Designing a minibinder against a CarD-like protein

The target is a CarD-like/TRCF RNAP-interacting domain-containing protein from a Chloroflexota bacterium.

Target sequence: MMQFKVGDYVVHFSYGPGQIVNLEKKQLFGGEARLYYEIMTPKNAVWVPVEPGAKSTLRSVTSKSDLSTYRQILKSKPTTLSKEHRVRHLELTDRLKNGSFQILCEVVRDLTAHGWSKPLSDVDAALLRRVYDNVCQEWSITANITIVEANKYIGALLSEAKQAHKDSS

Starting binder sequence: MKVRKRIDEDGILKIYIDEKDNTVEIELEREGSNKYPKIFIISPKNKEEAKKTFDQAEEVAKKIAKKLLK

Computed backbone of the complex, before any changes:
Amino acid sequence: MMQFKVGDYVVHFSYGPGQIVNLEKKQLFGGEARLYYEIMTPKNAVWVPVEPGAKSTLRSVTSKSDLSTYRQILKSKPTTLSKEHRVRHLELTDRLKNGSFQILCEVVRDLTAHGWSKPLSDVDAALLRRVYDNVCQEWSITANITIVEANKYIGALLSEAKQAHKDSS
Amino acid sequence: MKVRKRIDEDGILKIYIDEKDNTVEIELEREGSNKYPKIFIISPKNKEEAKKTFDQAEEVAKKIAKKLLK
Repeated sequence: MMQFKVGDYVVHFSYGPGQIVNLEKKQLFGGEARLYYEIMTPKNAVWVPVEPGAKSTLRSVTSKSDLSTYRQILKSKPTTLSKEHRVRHLELTDRLKNGSFQILCEVVRDLTAHGWSKPLSDVDAALLRRVYDNVCQEWSITANITIVEANKYIGALLSEAKQAHKDSS
Repeated sequence: MKVRKRIDEDGILKIYIDEKDNTVEIELEREGSNKYPKIFIISPKNKEEAKKTFDQAEEVAKKIAKKLLK
């Protein structure tokens, strides 16, 4: 059963948000040709089998009606992350395996807050950059705004959250 | 595991083959090009098929790369 069609916006677990631009049968190995989605992301062209095998790697972008929920998540009180770099990295990468938009927003909130009192480590900053960019890209698609507008909007939400944190102390 | 190979004498084509959790990826990139890297995801049904796929992936990547260089 084909879940997506040409024109659909999707999120790949590893390569982020993109658009399906083609359906193509390819015979990459001996045996039958298989149907592939051709997905264009900002950085890659990715061919993903229509039949996912052992694991699904695609989901739809989040719906516009859910954006108010994710706005509130980004502004909500962050959860405290482990102070130990290795433990924190394992916890975050494990959470990101599912790749839901809610989880992406929670990671952005929590990692941003982790850096309020002390600069993030290089590893944490790189992870935050990747997840933040994915959130902005998906938001821009769903809200039908530019990536620049999404960056500005989400950045403002995080700044408001930081100010609210300061005011409550 | 990653395998980096040069396929074309007139240019450098990078091939990365990675196997993790029954997934095999072939990444093709022409060095010096501003074209997006092309990534092929192969989703074997089980670990045995994944091993066969990984063992064959270099030859498959070379075939794909030859078509792309035309």

All structures and outcomes here come from computed predictions, and none is measured.

Round 1. Is the binder with E25M and A57M a gain, a loss or neutral for binding? It is a large predicted loss. Binder E25, on the third strand, hydrogen-bonds to target Y15, while A57, on the helix, only grazes target F29. Methionine is a poor substitute for a carboxylate in such a bond, but the variant cannot be placed reliably on the target, so the cause is uncertain. The starting sequence remains the working design.

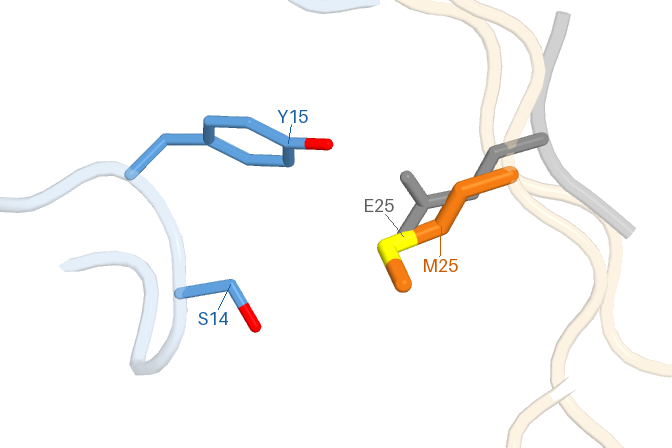
E25M is shown beside target S14 and Y15, with the old side chain gray, the new one orange and target residues blue. Only one of the repeated predictions is pictured each time, with dashes for its possible hydrogen bonds; only those that persist from model to model count as bonds in the text.

Round 2. Is D21E a gain-of-affinity change? Yes, predicted affinity improves. This loop residue forms a salt bridge with target K55 either way, and the longer glutamate may let the binder settle differently. Binder F40 and I41 gain contacts with target Y36, and binder K45 with target R34, while binder I41 leaves target V48 and binder I42 leaves target F29. D21E is kept.

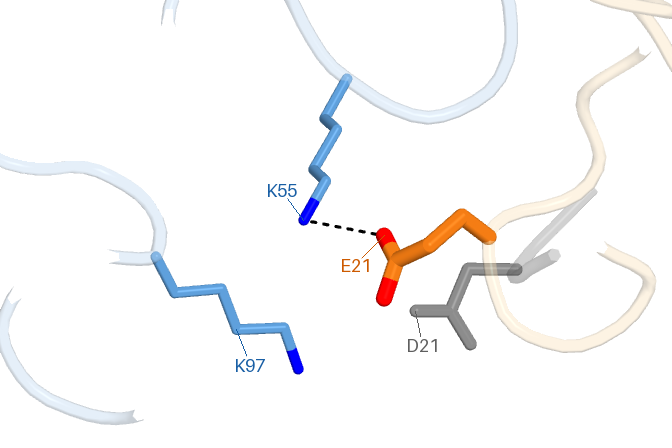
D21E is shown with target K55 and K97.

Round 3. Are Y36P and L68Y together affinity-enhancing, affinity-reducing or neutral? They are predicted to be strongly enhancing. In the binder's loop, Y36 lies against target M40, P42, K43 and N44, whereas proline touches only N44. On the helix, position 68 trades target W47 for K26 and L28. Proline may stiffen the approach to the fourth strand, and tyrosine offers a broad face to the target's lysine and leucine, though neither effect is isolated. Both changes are kept.

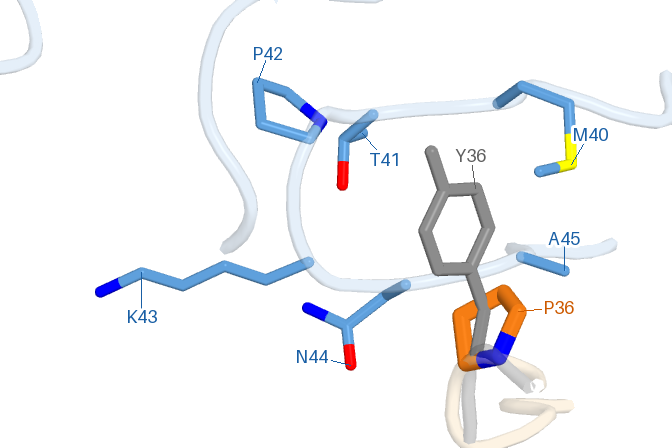
Y36P is shown with target residues M40 through A45.

Round 4. Does pairing K38V with I39V help, hurt or do neither? It hurts predicted binding. Both sit on the fourth strand, which pairs with a target strand. Binder V39 keeps the packing on target Y15, N44 and V46 and the backbone hydrogen bonds to A45 and W47. Binder V38, however, scarcely reaches target W47, where the long lysine rests, which may explain the loss. Binder E49 and K52 also leave target F29. Neither change is kept.

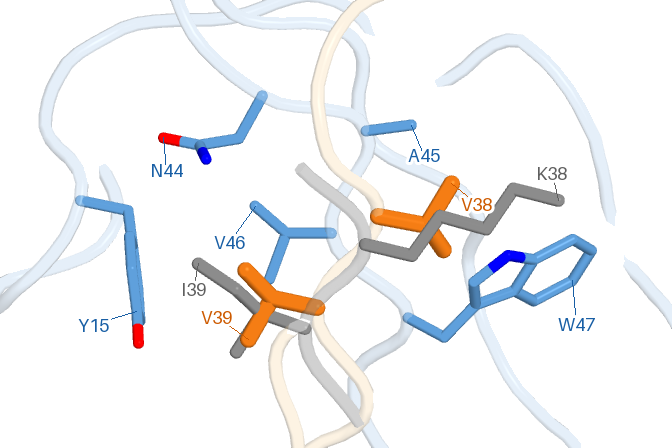
K38V and I39V are shown with target Y15 and N44 through W47.

Round 5. Should we expect P37L and S43F to leave binding intact or alter it? They alter it for the worse in the prediction. Both loop positions gain contacts: binder L37 adds a backbone hydrogen bond to target K43, and binder F43 adds packing on target P49, P52, G53 and T57. These gains do not explain the decline, although losing proline's rigidity might. The working design stands.

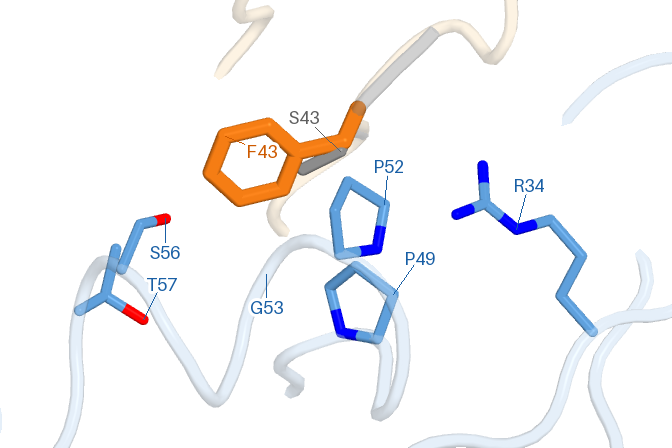
S43F is shown with target R34, P49, P52, G53 and T57.

Round 6. Do T53I and Q56E tend to improve or spoil binding? They tend to improve it, as modelled. On the helix, position 53 touches target F29 before and after, while position 56 gives up a marginal contact with it. Nonpolar isoleucine plausibly suits the aromatic ring better than threonine, but the changes are only tested together. Binder I41 also gains packing on target V46. Both changes are carried forward.

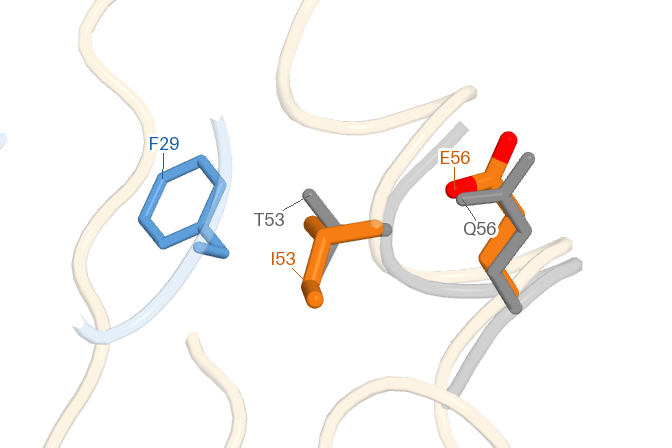
T53I and Q56E are shown with target F29.

Round 7. Would you call I39V with S43E a gain, a loss or neutral? The computed result is about neutral. Valine again preserves the contacts of strand position 39. In the loop, binder S43 touches only target P52, while glutamate also reaches P49 and G53 and hydrogen-bonds to the G53 backbone. The added contacts bring no clear net benefit, and neither change is adopted.

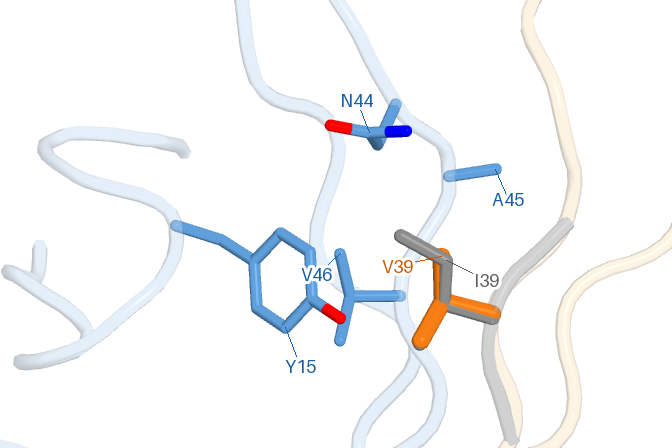
I39V is shown with target Y15, N44, A45 and V46.

Round 8. Does S43E with V60L raise affinity? No, predicted affinity falls sharply. Binder E43 packs against target P49 and hydrogen-bonds with R34 and G53, and helix position 60 still meets target F29, but binder K45 loses its salt bridge to target E32. Since S43E is tolerated in round 7, suspicion falls on the larger leucine, which may crowd the target's F29. Both changes are dropped.

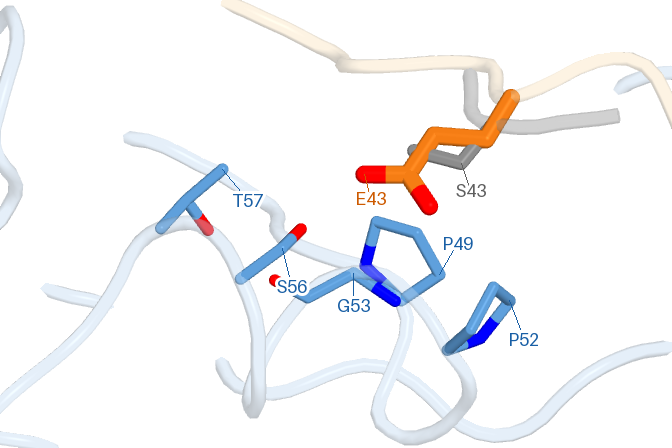
S43E is shown with target P49, P52, G53, S56 and T57.

Round 9. Do K35E and K38V enhance affinity, reduce it or leave it alone? They greatly reduce predicted affinity. Loop position 35 has no lasting target contact with either side chain, while strand position 38 shifts from target W47 to A45. As in round 4, losing lysine's packing on the tryptophan may matter. The pair also makes the binder more negative, which could contribute. The working design is unchanged.

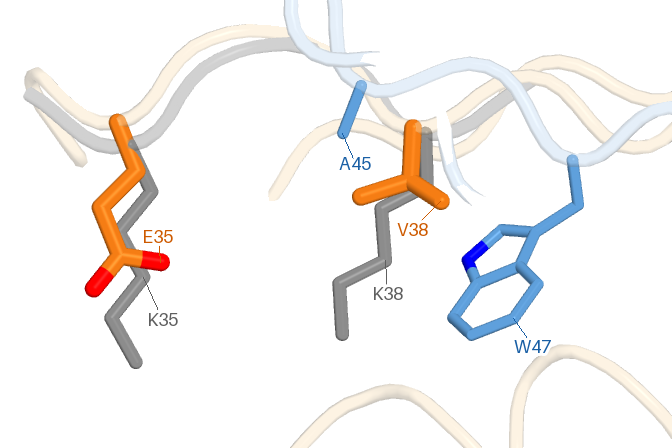
K35E and K38V are shown with target A45 and W47.

Round 10. Now that the working design carries T53I and Q56E, do K38V and I39V help, hurt or do neither? They hurt predicted binding badly. Binder V39 retains isoleucine's contacts, but V38 only brushes target A45 and W47, and binder E49 leaves target F29. With I39V tolerated in round 7, the missing lysine is the likelier cause. Neither change is kept.

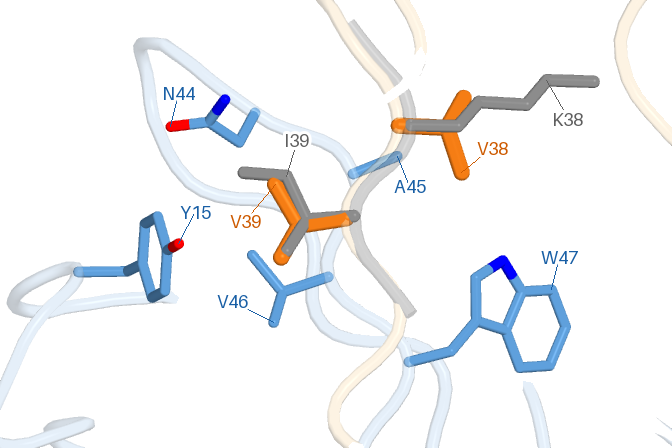
K38V and I39V are shown with target Y15, N44, A45, V46 and W47.

Round 11. Should S43E with K52V leave binding intact or shift it? The pair leaves modelled binding roughly intact. Loop position 43 moves from target P52 to P49, and binder position 52 holds no steady contact as either lysine or valine. Exchanging one proline contact for another appears to matter little. The working design stays as it is.

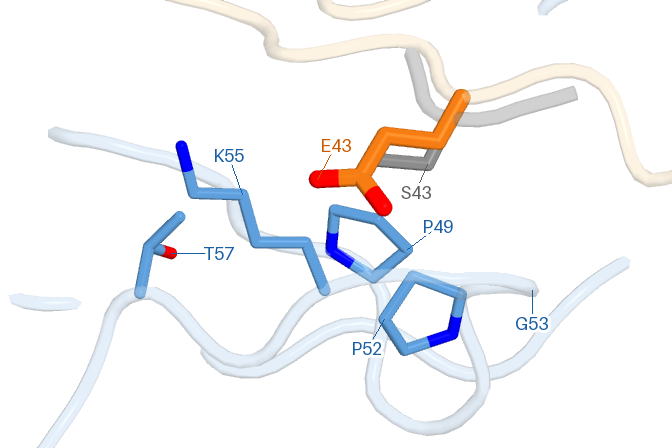
S43E is shown with target P49, P52, G53, K55 and T57.

Round 12. Are E25A and I39S likely to improve or spoil binding? They are predicted to spoil it severely. Alanine removes binder E25's hydrogen bond to target Y15 and most of its packing there. Binder S39 keeps the strand pairing and adds hydrogen bonds to target Y15 and N44, but offers much less nonpolar surface than isoleucine. Shrinking both side chains probably leaves the tyrosine poorly covered. Both changes are discarded.

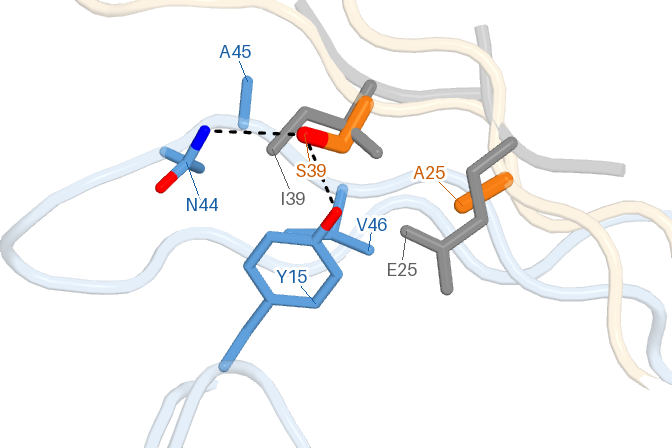
E25A and I39S are shown with target Y15, N44, A45 and V46.

Round 13. Does P36V with I64M count as a gain, a loss or neutral? It is a large computed loss. Binder V36 touches target K43 and A45 as well as N44, and helix position 64 stays on target L28. Elsewhere, binder Y68 comes off target K26 and L28, and binder E49 off target F29. A looser loop or a displaced helix could be responsible. Neither change is carried forward.

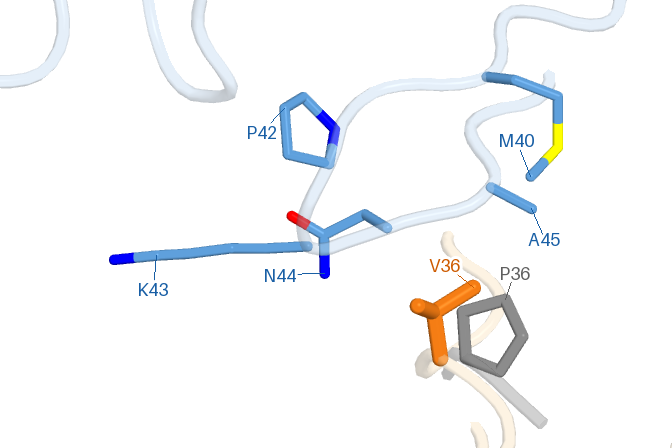
P36V is shown with target M40, P42, K43, N44 and A45.

Round 14. Is K38D with I53Y a gain-of-affinity pair? No, it greatly lowers predicted affinity. Binder Y53 still meets target F29, and binder D38 still touches target W47 while adding a hydrogen bond to the A45 backbone. Next door, binder P37 loses its own backbone bond to target A45, and binder P36 and I39 lose their packing on target N44. Aspartate may disturb the strand pairing, though the bulky tyrosine could share the blame. Both are rejected.

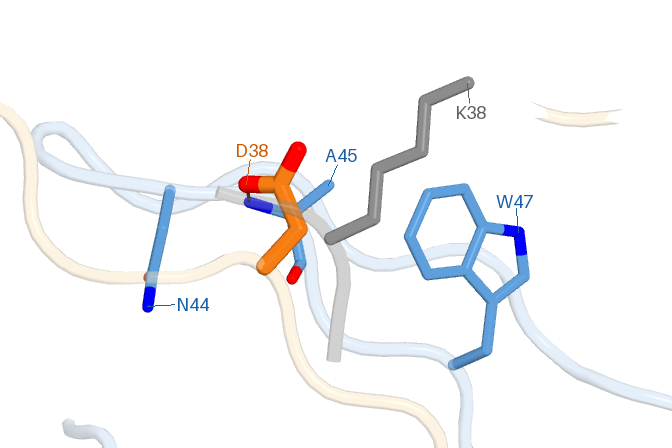
K38D is shown with target N44, A45 and W47.

Round 15. Do F40W and I41L help, hurt or make no difference? They hurt greatly in the prediction. On the working design's fourth strand, F40 rests on target L28 and W47, while I41 fits against target H12, V46 and P49 and shares a backbone hydrogen bond with W47. The variant has no reliable bound arrangement, so a poor fit of the larger ring or the differently branched leucine is only a guess. Neither is kept.

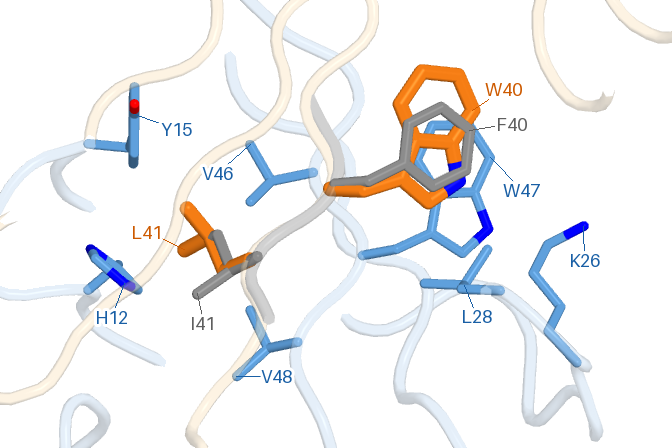
F40W and I41L are shown with target H12, Y15, K26, L28 and V46 through V48.

Round 16. Does I39V with E49Y tend to improve or spoil binding? It spoils predicted binding by a wide margin. Binder V39 keeps its usual contacts, although I41 loses target V46. On the helix, tyrosine at 49 still touches target F29 but cannot form glutamate's salt bridge with target R34. Given round 7, that lost charge pair is the more likely cause. The working design stands.

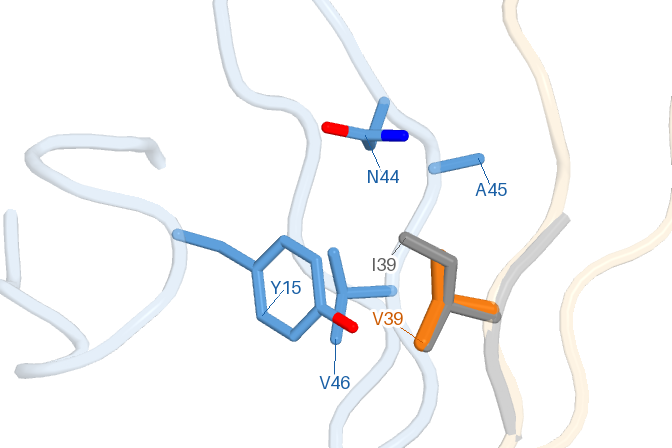
I39V is shown with target Y15, N44, A45 and V46.

The best design overall is the one from round 6. It carries D21E, Y36P, T53I, Q56E and L68Y, has a confidently modelled interface and is predicted to bind far better than the start.

Final binder sequence: MKVRKRIDEDGILKIYIDEKENTVEIELEREGSNKPPKIFIISPKNKEEAKKIFDEAEEVAKKIAKKYLK

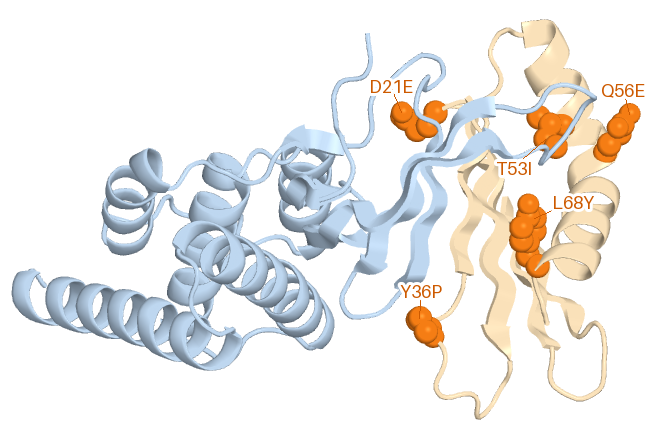
The whole final complex is shown with the target pale blue, the binder pale orange and side chains that differ from the start as orange spheres.

The predictions favor a binder that pairs with the target's strand, using the backbones of binder P37, I39 and I41 to hydrogen-bond with target A45 and W47. Along this stretch they favor a long lysine at 38 against target W47, a branched nonpolar residue at 39 against target Y15 and V46, phenylalanine at 40 and isoleucine at 41. Prolines at 36 and 37 may steady the entry to the strand.

On the helix, they favor nonpolar I53, V60 and I64 covering target F29 and L28, with binder Y68 reaching target K26 and L28. Charged side chains complete the interface: binder E21 pairs with target K55, binder K45 with target E32 and binder E49 with target R34, while binder E25 hydrogen-bonds to target Y15.

Most changes are tested in pairs, so the cautions are inferences. The predictions argue against replacing binder K38, removing the glutamates at 25 or 49, reshaping positions 40 and 41, or enlarging the final design's side chains around target F29. Extra contacts from binder position 43 bring no predicted gain in any combination tried.